Engineer: The target is MazF, a toxin from Leptotrichiaceae: MSYKKYEILLINYDPFVGTEITKTRPNIVISSDIYNKLSNQLIAAPITSVHRQWGTRIDIDTKKTKGQIALDQMRSISSVRIVKKLDTLKDEETKKKITETLEIIFE

The starting antibody Fv, numbered sequentially along each chain, is: VH: QVQLVQSGAEVKKPGASVKVSCKASGYTSPIPFIHWVRQAPGQRLEWMGWIHLNSGATRYSQKFQDRVTITRDTSTTTAYMELSSLRSEDTAVYYCALELHGDDLSVEVIWGQGTMVTVSS VL: DIVMTQSPDSLAVSLGERATINCKSSQSLQIPGMNMNFLAWYQQKPGQPPNLLIYWASDRASGVPDRFSGSGSGTDFTLTISSLQAEDVAVYYCHQNNPSSQTFGGGTKVEIK

Structure prediction before any mutation:
């Protein structure tokens, strides 16, 4: 079983896996389906309700998601930290913005 | 089909412990959480905690955290709930429940049949 | 812990009429950055485990009749049965299901008037 790119997941941010979950945040998966299938890790970026006019922040507004994707805060996350599935990003324009922004970050 | 089968009814004396099992089968979710929920006669449902069957991560209700231990056996896909220092007010039906998240973002919660635990002197 | 308060405690409704059950939480159940709430509704008949009706406050679970609907956000939530049927006689519970700590409401017993 593997997670898909552009899934929005509730992630446990507690630094010790196997302890009580005290902090959870929504994240969007930005790593590829191939990477996600072959790894026990995901690369994901948090979704925040605090808005910034920064080039690394991408607005997302769907039926279930309303916030900003913080690509500047992307990290590798162990798949065992995933506690719920929330949404999936379907909008192709937003997906393109994500890809373009990632290219800029890593130029 | 997804099924949860719990161990049979228990009669216990105050101060003893009880360990209830919950065998899960037929699920394919990557997020297999087993919750434990109890219900005393005529009372509301009370959440006791959960365990992630694959990672072993747990979370306990503040009310029960000093007396409850939730464990799993990955080889048999079985969760266990052990409640220690039993009191008469612990007399209840104890349920396990499996929360499943589908690829279509659907949510299912499958319940075990319940295990009656009676605490009497 | 988040306190969940259901009202009314019991409700008698004529067949085919609307039943409305309210649930109030002591804190917001909304997930920051989402339009989603940690709120589910359950139906429980005597001698049976609970049965999921609604999740994420408003999403109907598979196999649940269209007459069941959930609404609300933040701290105020409602379960509506648009046309009560005989098989709907049960106790109904709201459930705040934040992974960190979960709480059920006190229940609402629904009967035929």
């Amino acid at each position: 079983m593997s997670y898909k790119k552009y899934e929005i997941l509730l992630i446990n941010y507690d630094p010790f896996v196997g302890t009580e979950i005290t902090k959870t945040r929504p994240n969007i998966v930005i790593s590829s389906d191939i990477y996600n299938k072959l790894s026990n890790q995901l690369i994901a970026a948090p979704i925040t309700s605090v808005h910034r006019q920064w080039g690394t922040r991408i607005d997302i507004d769907t039926k279930k998601t309303k916030g900003q994707i913080a690509l500047d805060q992307m990290r590798s996350i162990s798949s065992v930290r995933i506690v719920k599935k929330l949404d999936t990003l379907k909008d192709e324009e937003t997906k393109k913005k994500i890809t373009e922004t990632l290219e800029i970050i890593f130029e | 089909q997804v099924q949860l089968v719990q161990s049979g009814a228990e009669v216990k004396k105050p101060g003893a412990s009880v360990k209830v099992s919950c065998k899960a089968s037929g699920y394919t979710s990557p997020i297999p959480f087993i919750h434990w929920v109890r219900q005393a006669p005529g009372q509301r449902l009370e959440w006791m905690g959960w365990i992630h069957l694959n990672s072993g991560a747990t979370r306990y209700s503040q009310k029960f955290q000093d007396r409850v231990t939730i464990t799993r056996d990955t080889s048999t896909t079985t969760a266990y709930m052990e409640l220690s220092s039993l009191r008469s007010e612990d007399t209840a039906v104890y349920y396990c429940a499996l929360e499943l998240h589908g690829d279509d973002l659907s949510v299912e919660v499958i319940w075990g049949q319940g295990t009656m635990v009676t605490v009497s002197s | 812990d988040i306190v969940m308060t259901q009202s009314p405690d019991s409700l008698a409704v004529s067949l085919g009429e609307r039943a409305t059950i309210n649930c109030k939480s002591s804190q917001s159940l909304q997930i920051p950055g989402m339009n989603m709430n940690f709120l589910a509704w359950y139906q429980q008949k005597p001698g049976q485990p609970p049965n999921l009706l609604i999740y994420w406050a408003s999403d109907r679970a598979s196999g649940v009749p269209d007459r069941f609907s959930g609404s609300g956000s933040g701290t105020d939530f409602t379960l509506t049965i648009s046309s009560l049927q005989a098989e709907d006689v049960a106790v109904y519970y709201c459930h705040q299901n934040n992974p960190s700590s979960q709480t059920f409401g006190g229940g609402t017993k629904v009967e035929i008037k």

Where do they meet?

Analyst: Mainly along the target's V83–D87 strand. The heavy chain also reaches target Y3 and E20, while light CDR-L1 covers I8, P26 and K64–K66. Every structure and effect here is computed, with no experimental confirmation.

Engineer: Could heavy A57→M/light F38→L tighten the hold?

Analyst: Yes, a tighter hold is predicted, and this becomes the reference. Heavy A57 only grazes target G18, whereas the longer methionine packs against V80. Light L38 keeps target K84 and trades L10 for I21. Either swap could be responsible.

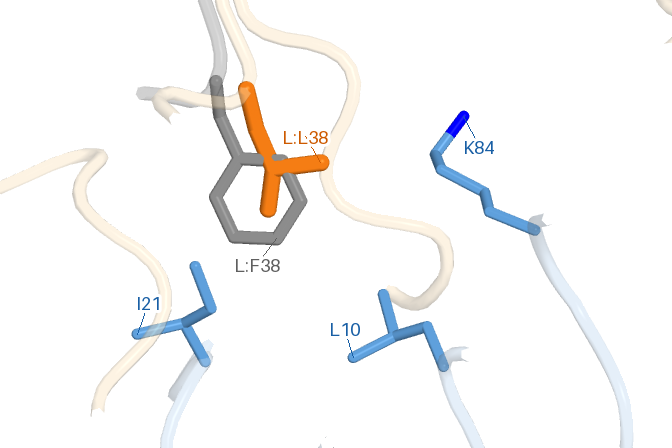
Light F38→L near target L10, I21 and K84, with the old side chain gray, the new one orange and target residues blue. In every panel, a dashed line is a polar contact in that particular model; some don't hold up in repeat predictions, and the text doesn't count them.

Engineer: What happens to binding with heavy W50→Y/light I31→E/light L38→V/light W56→E?

Analyst: It probably deteriorates sharply, with no reliable pose emerging. In the reference, light I31 and W56 both lie against target L86. Putting charges beside that hydrophobic side chain may be costly, though four swaps obscure the cause.

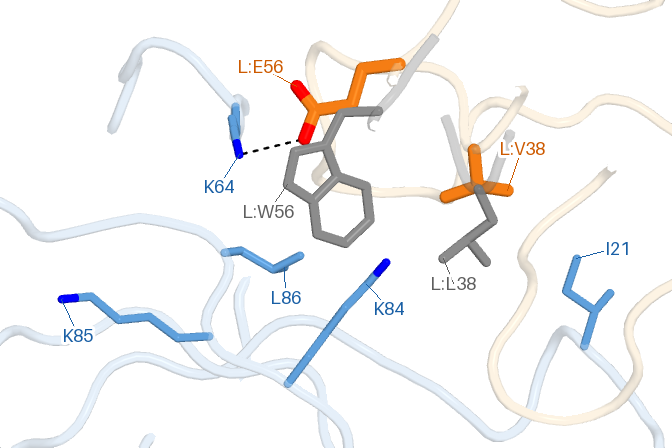
Light W56→E and L38→V near target I21, K84 and L86.

Engineer: Would you expect heavy P30→N/heavy G102→S/light P32→T/light P99→R to destabilise the complex?

Analyst: Yes, likely severely, and the pose becomes uncertain. Heavy P30 normally rests on target M1 and Y3, and light P99 on L10, V83 and K84. Losing three prolines may loosen the loops, and arginine could repel that lysine.

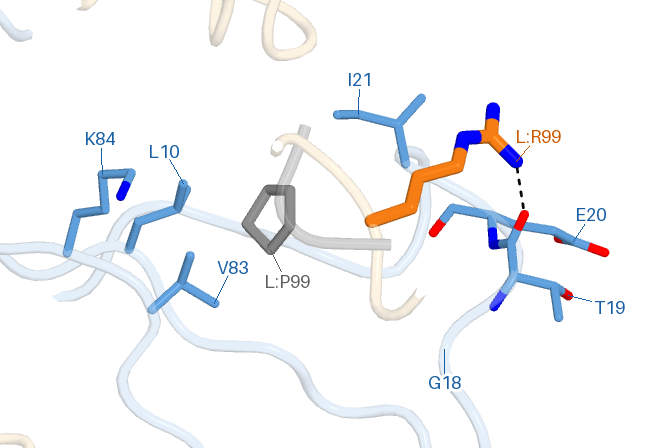
Light P99→R near target L10, V83 and K84.

Engineer: Could heavy L105→D give a tighter hold?

Analyst: No, the predicted hold stays similar, so the reference stands. Leucine packs on target K85 and D87; aspartate forms salt bridges with K85 and K90 and hydrogen-bonds to T88. However, it sits near the negative D87, and heavy D103 loses its own bridge to K85, so gains and costs may cancel.

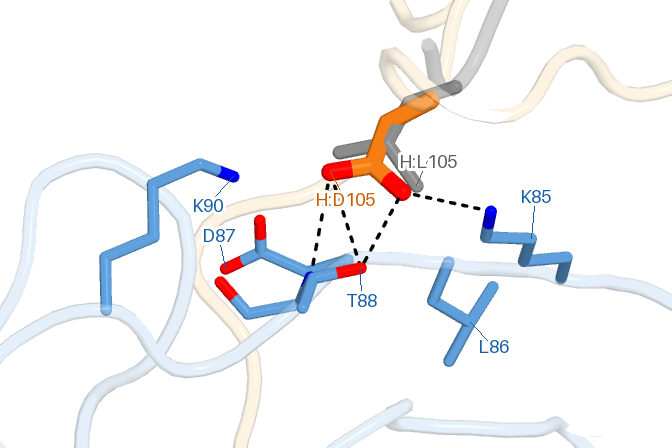
Heavy L105→D near target K85, D87, T88 and K90.

Engineer: How does binding respond to light N37→Y/N98→G?

Analyst: It probably deteriorates. Neither residue at light 37 makes steady contact. Glycine gives up light N98's packing on target I21, and neighbouring P99 slips off K84, perhaps because the loop is more flexible.

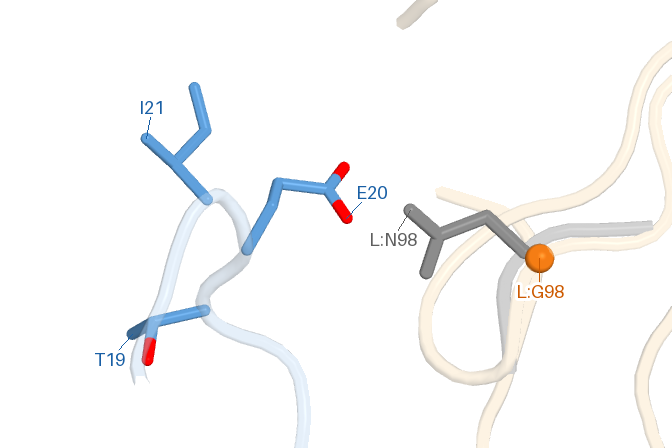
Light N98→G near target T19, E20 and I21.

Engineer: Would light D59→Y/N98→W destabilise the complex?

Analyst: Yes, it likely would. Tyrosine replaces a salt bridge to target K64 with packing alone, and tryptophan lies on T24 instead of I21. Light W56 also shifts from target K84 to K64. The added bulk apparently fails to repay these losses.

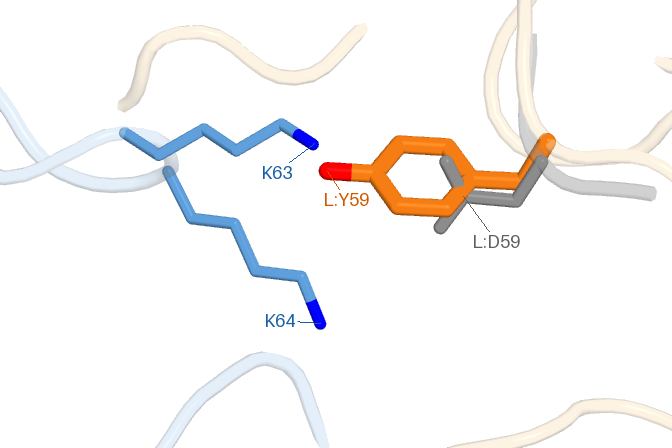
Light D59→Y near target K63 and K64.

Engineer: Could heavy S29→N/heavy R59→Y/heavy H101→Y/light W56→Q strengthen the hold?

Analyst: No, a much looser hold is predicted. Heavy 29 and 59 have little contact either way. Heavy H101, though, loses its packing on target K84 and its hydrogen bond to K85's backbone. Light Q56 hydrogen-bonds to target K64 but leaves K84 and L86. Weakening both grips on this strand may explain the drop.

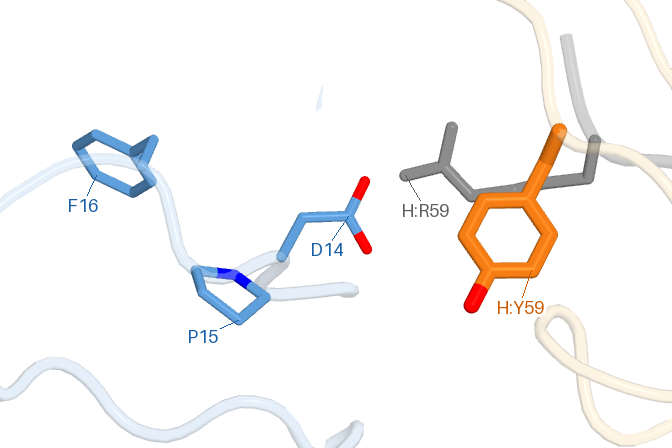
Heavy R59→Y near target D14, P15 and F16.

Engineer: What happens to binding with light G33→E/S100→D?

Analyst: It probably deteriorates greatly. Light 33 keeps its backbone hydrogen bond to target K66, but now presses a charged side chain against I47, T48 and S49, possibly a spot better suited to glycine. Light D100 hardly reaches the target, and light D59 loses its bridge to K64.

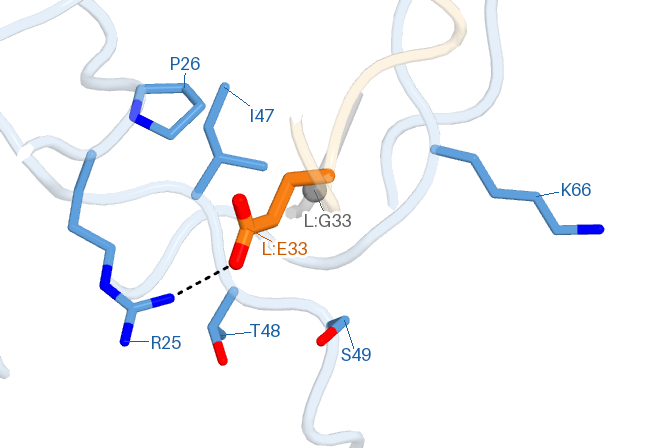
Light G33→E near target I47, T48, S49 and K66.

Engineer: Would you expect heavy H101→I/light S101→T to destabilise the complex?

Analyst: Yes, it is likely destabilised. Isoleucine still packs on target K85 but loses K84, and its side chain cannot supply histidine's hydrogen bond. Light T101's new contact with target T19 seems insufficient compensation.

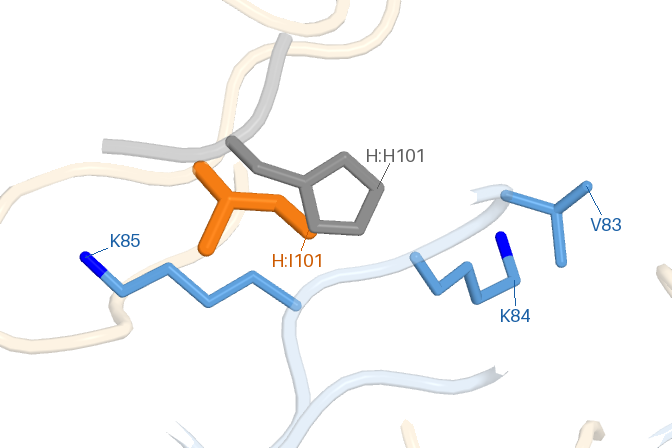
Heavy H101→I near target V83, K84 and K85.

Engineer: Could heavy F33→L tighten the hold?

Analyst: Yes, the modelled hold is tighter, making this the reference. Phenylalanine packs on target V83, which leucine only brushes, while heavy I31 now reaches it. Removing the ring may let the loop settle, but the contacts don't fully explain the gain, especially as light D59's salt bridge disappears.

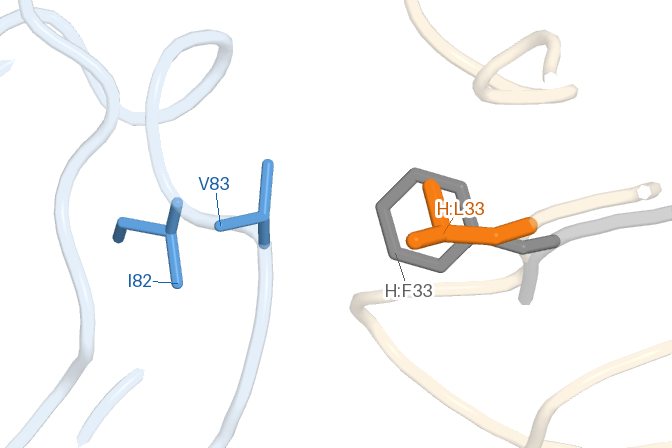
Heavy F33→L near target I82 and V83.

Engineer: What does light I31→V/M36→Q do to binding?

Analyst: Binding probably deteriorates. The shorter valine keeps target P26 but loses L86. Glutamine retains methionine's contacts with target K64 and L86 and adds a hydrogen bond to L86's backbone. Hydrophobic cover may matter more there than an extra polar bond.

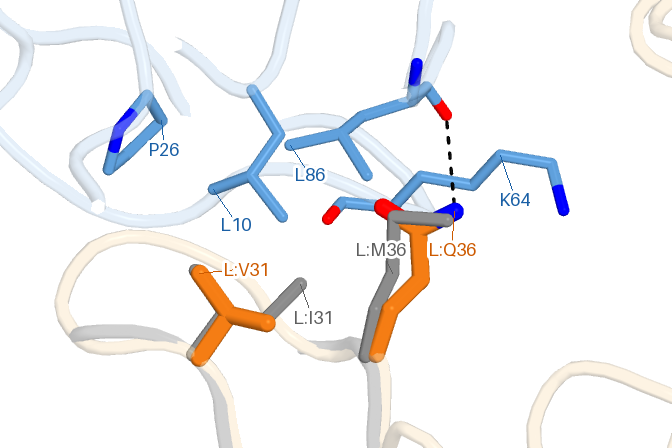
Light M36→Q and I31→V near target P26, K64 and L86.

Engineer: Would heavy L33→I/H101→G destabilise the complex?

Analyst: Yes, that is the prediction. Isoleucine restores direct packing on target V83, but glycine forfeits all of histidine's contacts with K84 and K85, plausibly the greater effect.

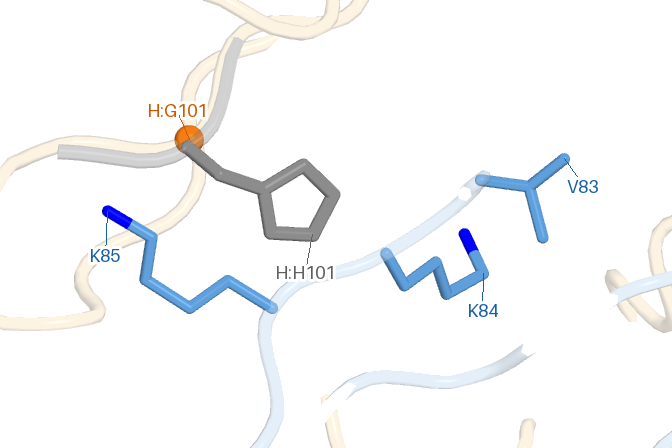
Heavy H101→G near target V83, K84 and K85.

Engineer: Could heavy P30→F/light I31→V give a tighter hold?

Analyst: No, the predicted hold is far looser. Phenylalanine keeps target M1 and Y3 and adds S2, while valine again loses L86. The contacts hardly account for so large a drop; proline's rigidity may matter.

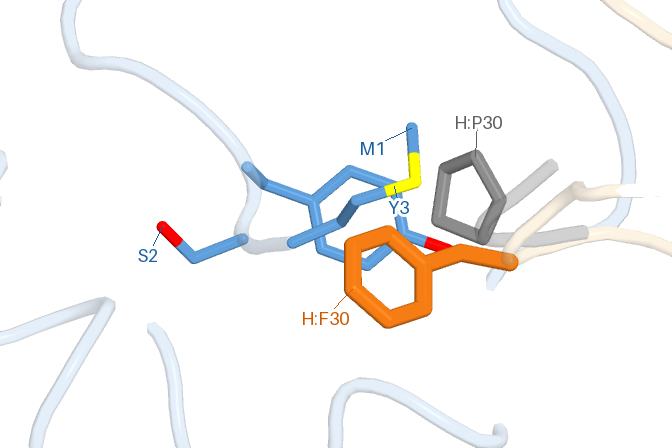
Heavy P30→F near target M1, S2 and Y3.

Engineer: What happens to binding with heavy P32→A/heavy T58→I/heavy L105→D/light Q102→E?

Analyst: It probably improves, and this becomes the reference. Heavy 58 moves from grazing target F16 to packing on T19, with a backbone hydrogen bond too, and heavy M57 gains N12 and V83. Heavy D105 again bridges to target K85 and K90, while heavy A32 and light E102 make no steady contact. D105 alone was neutral earlier, so the other swaps probably contribute, but none is isolated.

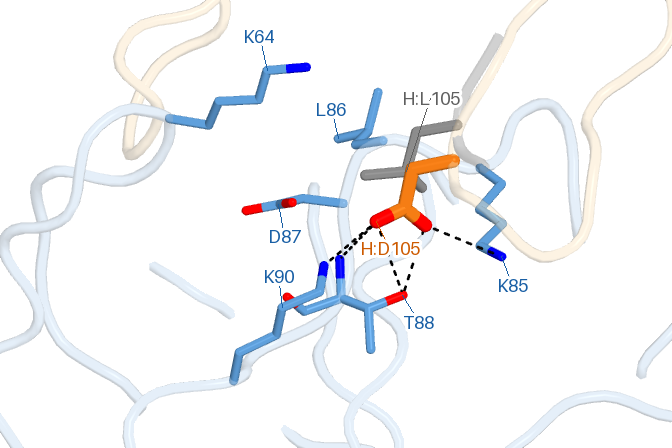
Heavy L105→D near target K85, D87, T88 and K90.

Engineer: Which design is best overall?

Analyst: This one, predicted to bind far better than the start, with a confidently modelled interface. It carries heavy P32→A/F33→L/A57→M/T58→I/L105→D and light F38→L/Q102→E: VH: QVQLVQSGAEVKKPGASVKVSCKASGYTSPIALIHWVRQAPGQRLEWMGWIHLNSGMIRYSQKFQDRVTITRDTSTTTAYMELSSLRSEDTAVYYCALELHGDDDSVEVIWGQGTMVTVSS VL: DIVMTQSPDSLAVSLGERATINCKSSQSLQIPGMNMNLLAWYQQKPGQPPNLLIYWASDRASGVPDRFSGSGSGTDFTLTISSLQAEDVAVYYCHQNNPSSETFGGGTKVEIK

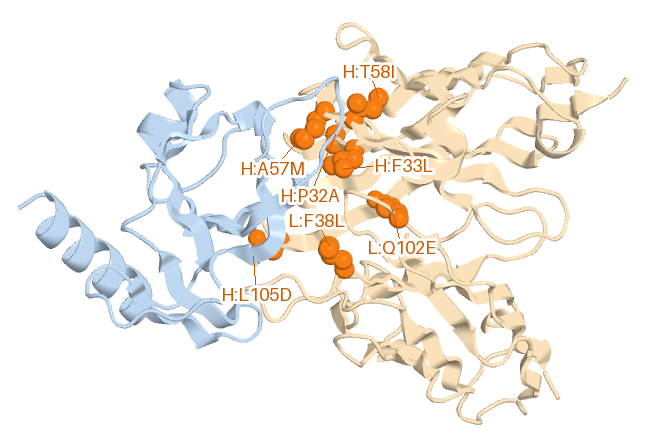
The final complex, with the target pale blue, the binder pale orange and changed side chains as orange spheres.

Engineer: So what does this target want from a binder?

Analyst: The predictions favor hydrophobic cover of target L86 by light I31, M34, M36 and W56, and of V83 by heavy M57 and light P99. At target K84 and K85, they favor heavy H101's blend of packing and hydrogen bonding, beside acidic heavy E99. Aspartate or leucine serves at heavy 105, and leucine beats phenylalanine at heavy 33. The best design also keeps light G33 and N35 bonded to the target's K64–K66 backbone.

Though the evidence comes from combined swaps, the predictions argue against shrinking or polarising the side chains around target L86, replacing heavy H101, heavy P30 or light P99, and adding charge at light 33.